Side-chain requirements of a minibinder against phosphoribosyl-AMP cyclohydrolase

A tryptophan, set in a strand between an isoleucine and an arginine, was the most distinctive residue of the site examined on phosphoribosyl-AMP cyclohydrolase from Zymomonas mobilis subsp. mobilis, an enzyme of histidine biosynthesis. The site also took in a helix bearing both acidic and nonpolar side chains, the loop that followed it, and a helical pair of glutamates. All structures and outcomes described here were computed, so experiments might show different effects on binding.

The target sequence was: MQNDQDYGNKLNPAWDEKGLITAVLTDAKTGLLLMVAHMNKESFELSMATKEATFWSRSRKKIWRKGEESGHVMKIQEIRIDCDQDTLWLKVIPMGPACHTGAQSCFYRLVEDGHLVTIPKDKI

The starting design, a minibinder of 64 residues, was: GREEMIKAVRKAVKLLTKIAISLYKYMVEKGFSEGEIEEVRKTVIVKIVKAIQELNKLEEKLKQ

In the starting model, the binder's first helix laid T17, I21, Y24 and K25 against the target helix between E42 and A49. Its second helix ran past target A49, T50 and K51 and on towards K62, I63, R65 and E68. Each round introduced one mutation into the best design so far, termed the parent, and was judged against it.

Round 1. The K25→N variant was predicted to engage the target about as strongly as the parent did. On the binder's first helix, K25 had formed a salt bridge with target E45. The variant was modelled in a different pose, with the neutral asparagine lying against target K62 and I63 and hydrogen bonding to the I63 backbone. Because the whole binder had moved, the comparison said little about the salt bridge itself. The parent was retained.

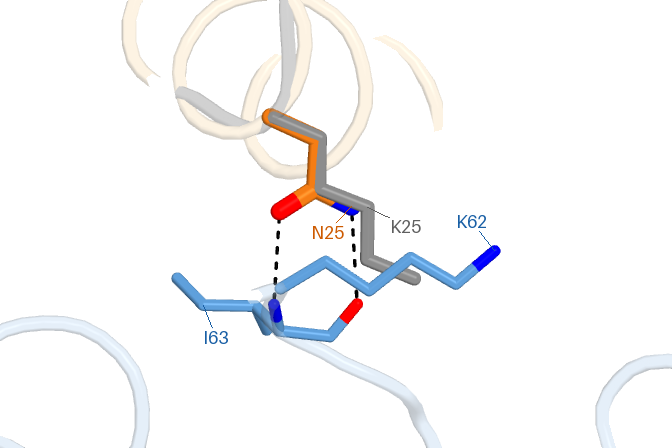
K25→N near target K62 and I63, with the old binder laid onto the new pose, the old side chain in gray, the new one in orange and target residues in blue. Only one of the repeated predictions is pictured each time, with dashes for its possible hydrogen bonds; a bond that most other predictions lack is treated as absent in the text.

Round 2. The R41→W variant was modelled as a worse binder than the parent. From the binder's second helix, R41 had rested against target A49, T50 and K51 and donated a hydrogen bond to the A49 backbone. With tryptophan, the binder could not be placed reliably. A rigid indole was probably a poor substitute for a flexible side chain that could reach a backbone carbonyl at the end of the target helix, and arginine was kept.

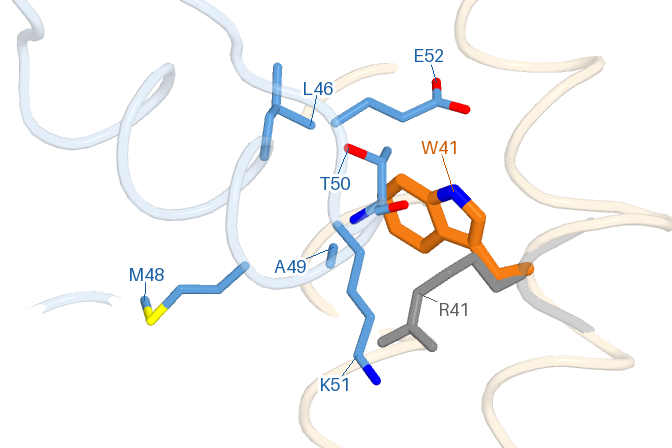
R41→W beside target M48, A49, T50 and K51, with the variant laid onto the parent's pose.

Round 3. The predicted consequence of Q53→I was strengthened binding. Glutamine at this second-helix position had contacted target E68, whereas isoleucine reached target I63 as well. Binder I52 also came to lie against I63, although binder N56 lost its hydrogen bonds to target K62 and I63. Better nonpolar packing against the strand plausibly outweighed those polar losses. The mutation was carried forward.

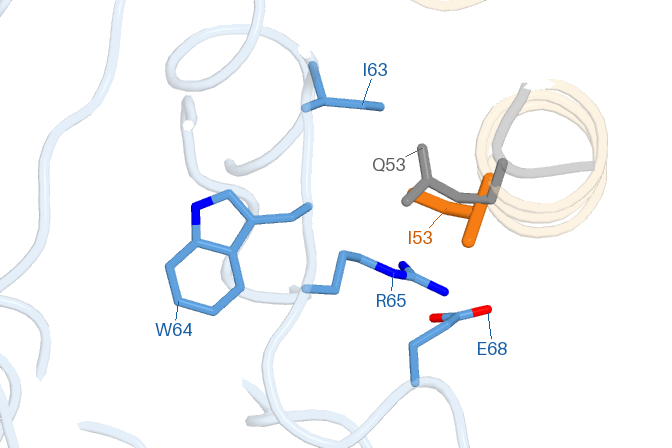
Q53→I with target I63, W64, R65 and E68.

Round 4. Following R41→S, the target was expected to be bound less well than by the parent. In this parent, the binder's arginine hydrogen bonded to the backbone of target M48 and A49 and lay along A49, T50 and K51. Serine retained only the bond to A49. Binder V46 and V49 also lost contacts, while N56 regained its bond to target I63 and binder E60 settled against target K62. A backbone hydrogen bond without the packing of a long side chain appeared insufficient, and the variant was set aside.

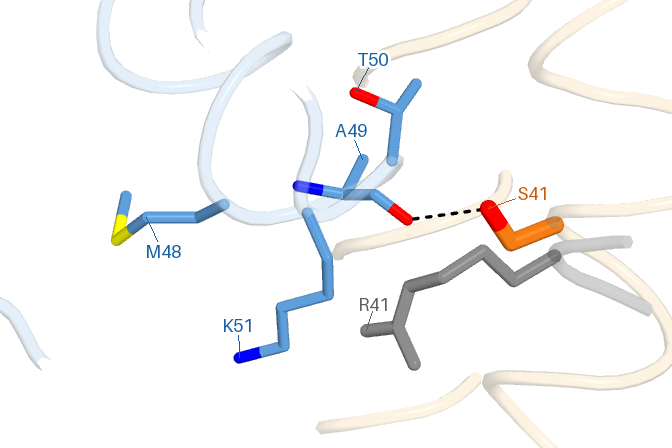
R41→S with target M48, A49, T50 and K51.

Round 5. The K50→D mutation boosted predicted affinity for the target. Lysine, on the binder's second helix, had only grazed target E68, and in the starting model it had stood close to the like-charged target R65. Aspartate formed a salt bridge with R65, so the charge reversal probably turned an unfavorable neighbor into a partner. Elsewhere, binder N56 gained a hydrogen bond to the backbone of target I63, while binder I53 lost contact with that residue. This variant, carrying Q53→I/K50→D, became the parent.

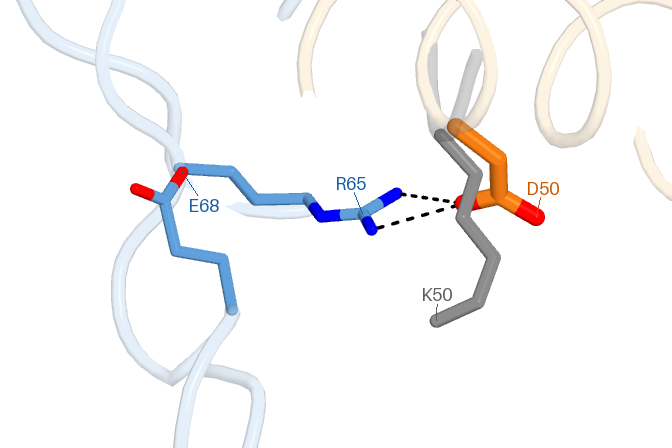
K50→D with target R65 and E68.

Round 6. The computed binding call for R41→W, now made in the parent with I53 and D50, was a large loss. The arginine again held the backbone of target A49 and lay along A49 to K51, and the tryptophan variant again had no dependable placement. The improvements farther along the second helix evidently could not compensate for this substitution, and the parent stood.

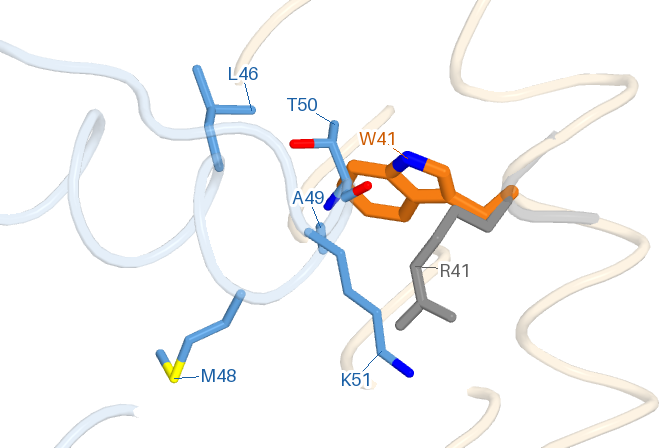
R41→W beside target L46, M48, A49, T50 and K51, with the variant superimposed on the parent's pose.

Round 7. The I45→E variant was predicted to engage the target far less strongly than the parent did. Binder I45, one helical turn beyond R41, had packed against target A49, and the glutamate variant yielded no trustworthy arrangement of the complex. An alanine methyl group offers nothing to offset the cost of removing water from a carboxylate, which probably made charge unsuitable here. Isoleucine was retained.

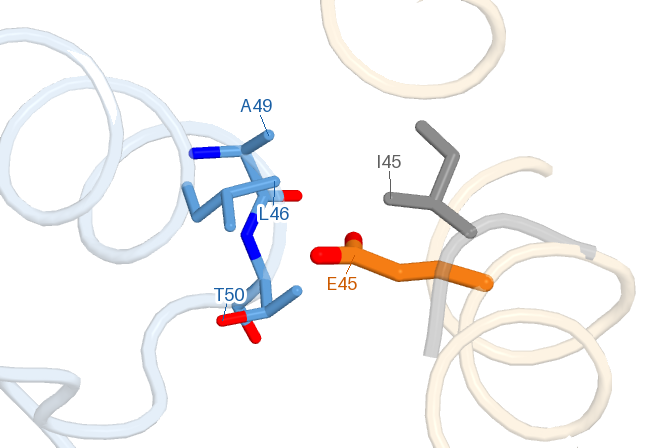
I45→E near target L46, A49 and T50, with the variant laid onto the parent's pose.

Round 8. In the predictions, the V46→S variant was a worse binder than the parent. Valine on the binder's second helix had contacted target T50 and E52. Serine exchanged that packing for a hydrogen bond to E52, and binder V49 lost its contact with T50. The new bond, which would have to compete with water, seemed to be worth less than the nonpolar surface it replaced. The mutation was not kept.

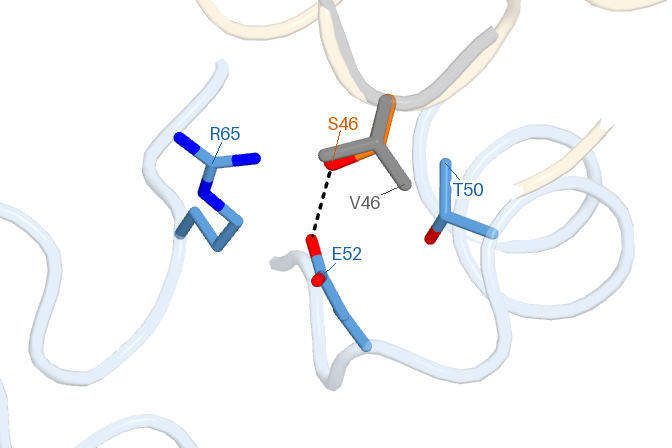
V46→S with target T50, E52 and R65.

Round 9. The modelled consequence of Y24→L was greatly weakened binding. The tyrosine had extended from the binder's first helix onto target M48 and A49, and with leucine the binder's position became uncertain. Since leucine is itself nonpolar, the result suggested that hydrophobicity alone was not enough, and that the reach or flat face of the aromatic side chain mattered. Tyrosine remained in the parent.

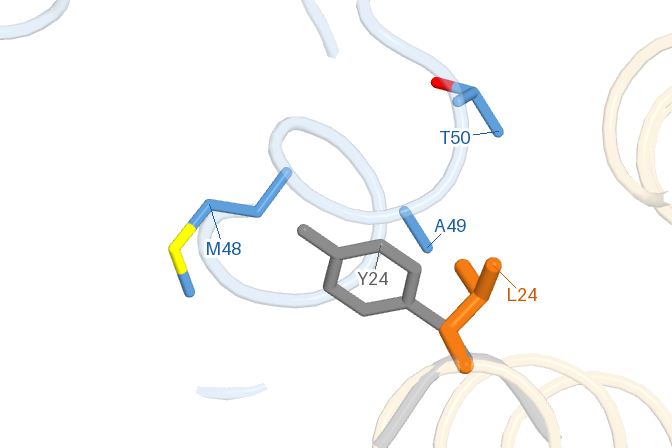
Y24→L near target M48, A49 and T50, with the variant superimposed on the parent's pose.

Round 10. Following E60→M, the target was expected to be bound about as well as by the parent. Binder E60, near the end of the second helix, formed a salt bridge with target R60 in the parent's model, whereas methionine only brushed that arginine. The same glutamate had paired with target K62 in the starting model, consistent with a mobile, exposed ion pair that contributed little. The parent was left unchanged.

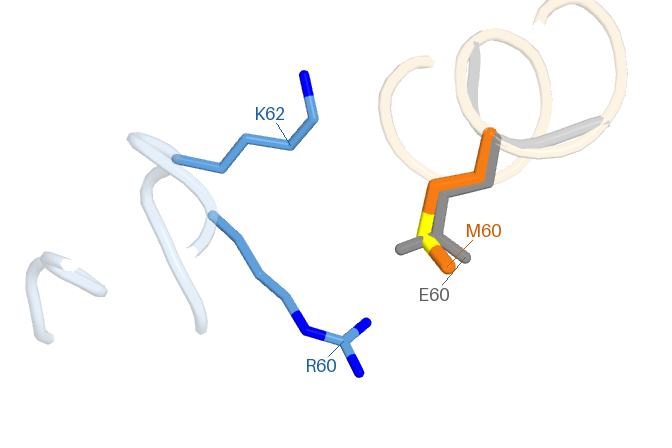
Binder E60→M with target R60 and K62.

Round 11. The R41→Y mutation severely compromised predicted affinity for the target. The parent's arginine had bonded to the backbone of target A49 and contacted the adjoining T50 and K51, but no reliable complex emerged for tyrosine. Like tryptophan, tyrosine can donate a hydrogen bond, yet its ring presumably could not follow the path taken by the arginine. The variant was discarded.

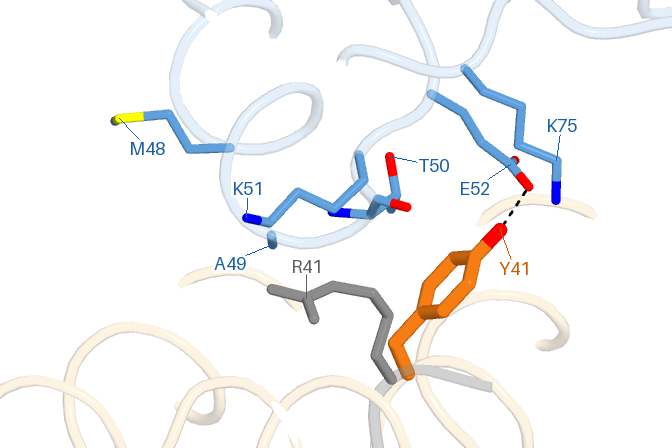
R41→Y near target M48 to E52 and K75, with the variant laid onto the parent's pose.

Round 12. The computed binding call for V49→R was a loss. Binder V49, on the second helix, had touched target T50 and R65. Arginine preserved these contacts and added a salt bridge to target E52, but brought its positive charge close to R65. Binder V46 lost its packing against E52, while binder K57 gained a salt bridge to target E69. Repulsion and disturbed packing may have outweighed the new ion pairs, and the parent was retained.

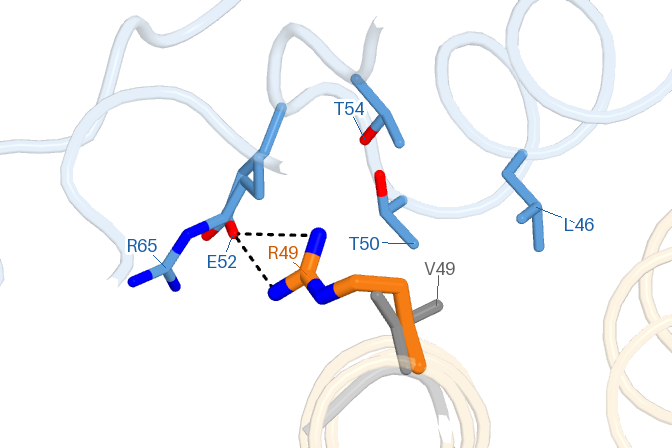
V49→R with target L46, T50, E52, T54 and R65.

Round 13. The I21→A variant was predicted to engage the target much more weakly than the parent did. From the binder's first helix, I21 had covered target E42, E45 and L46, whereas alanine scarcely reached E45. Alanine is well suited to a helix, so the likelier cause was the loss of packing against the leucine and the aliphatic portions of the glutamates. Isoleucine was kept.

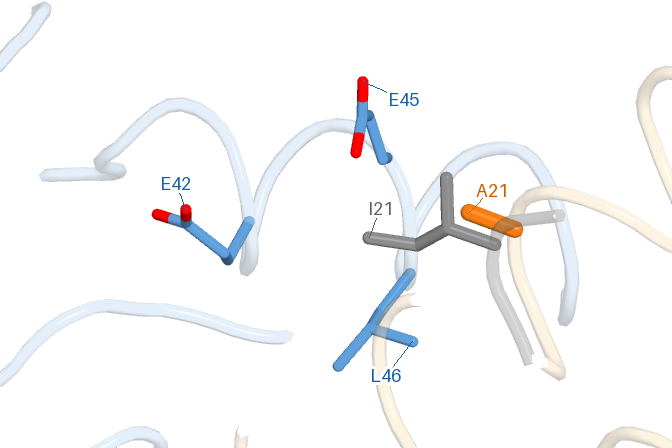
I21→A with target E42, E45 and L46.

Round 14. The R41→K variant was modelled as a far worse binder than the parent. Lysine preserved the charge and still lay against target A49 and K51, but its hydrogen bond went to the backbone of M48 instead of A49, and the contact with T50 disappeared. Salt bridges appeared between binder E38 and target K51 and between binder K57 and target E69. These contacts did not readily explain so large a loss, although the broad guanidinium group may have fitted the helix end in a way that an amine could not. Arginine again stayed.

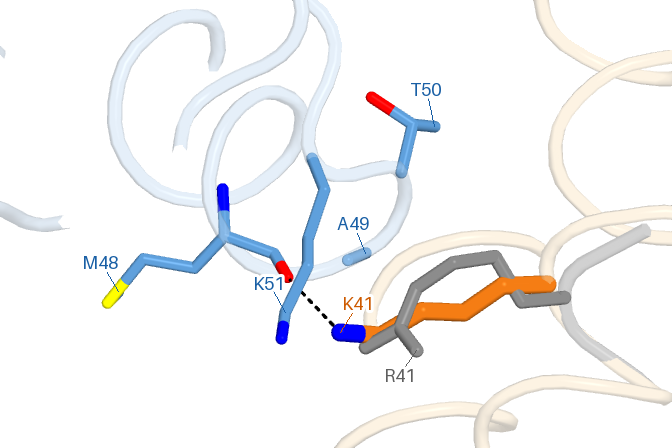
R41→K with target M48, A49, T50 and K51.

Round 15. The predicted consequence of D50→Q was weakened binding. The binder's aspartate had been paired with target R65, while neutral glutamine made only glancing contact with target R65 and E68. Taken with round 5, this implied that the negative charge was useful in itself, beyond any benefit from removing the lysine. Aspartate was retained.

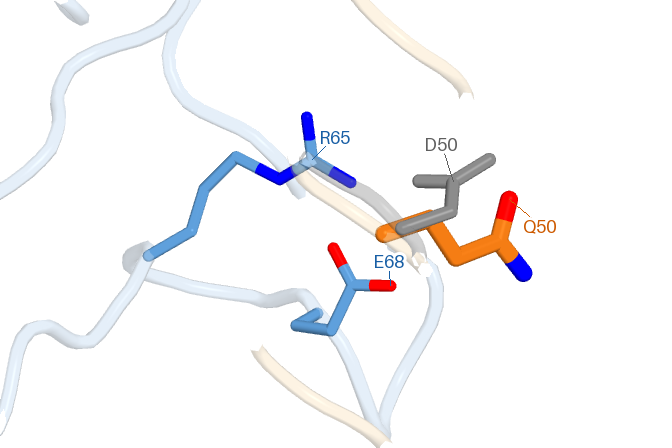
D50→Q with target R65 and E68.

Round 16. Following V49→L, the target was expected to be bound far better than by the parent. Binder L49 lay against target T50 and R65, just as valine had, so the identity of its partners did not explain the gain. The longer side chain may have filled the space between them more closely without the charge that arginine had brought, and leucine also favors a helix more than valine does. The mutation was carried forward.

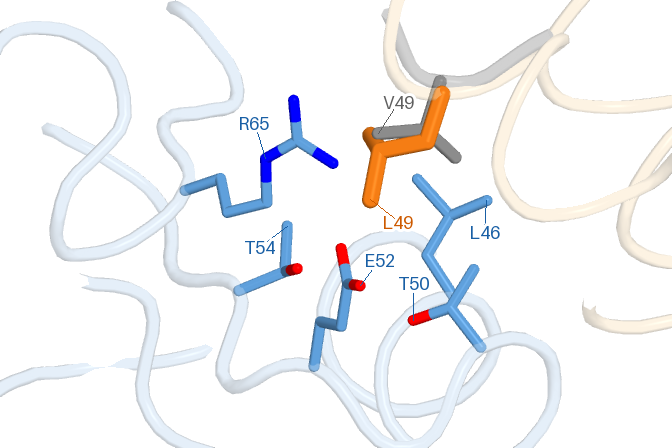
V49→L with target L46, T50, E52, T54 and R65.

The best design overall carried V49→L/K50→D/Q53→I. It was predicted to bind far better than the starting design, and its interface was modelled with confidence.

Its sequence was: GREEMIKAVRKAVKLLTKIAISLYKYMVEKGFSEGEIEEVRKTVIVKILDAIIELNKLEEKLKQ

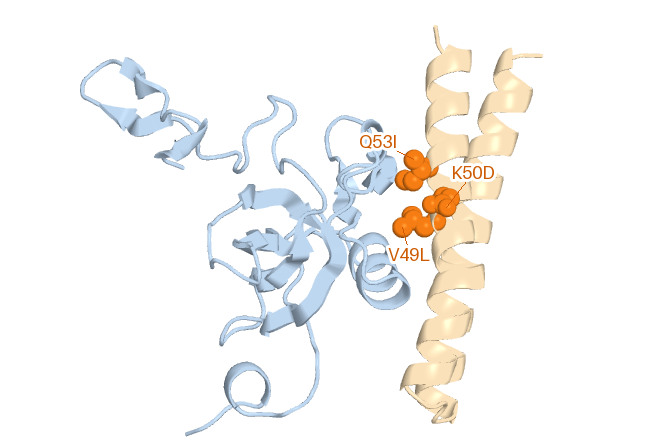
The whole final complex, with the target in pale blue, the binder in pale orange and the side chains that differ from the start as orange spheres.

Taken together, the predictions favored a binder that fitted closely around the target helix from E42 to T50. On the binder's first helix, this meant a substantial nonpolar side chain at position 21, against target E42, E45 and L46, and tyrosine at 24, over target M48 and A49. On the second helix, it meant arginine at 41 to meet the backbone at the end of the target helix, with isoleucine at 45 and valine at 46 packing alongside. The predicted gains came from the stretch facing target R65 and its neighbors, where the binder did best with leucine at 49, an acidic residue at 50 and isoleucine at 53.

The predictions disfavored every replacement tried for binder R41, including lysine, as well as a small residue at 21, leucine at 24, an acid at 45, serine at 46, and positive charge at 49 or 50 beside target R65. Binder position 60 tolerated the loss of its salt bridge, as did position 25, although the latter came with a change of pose. In the models, additional salt bridges did not rescue variants that disturbed the central packing, which should therefore be secured first, with complementary charge then placed opposite target R65.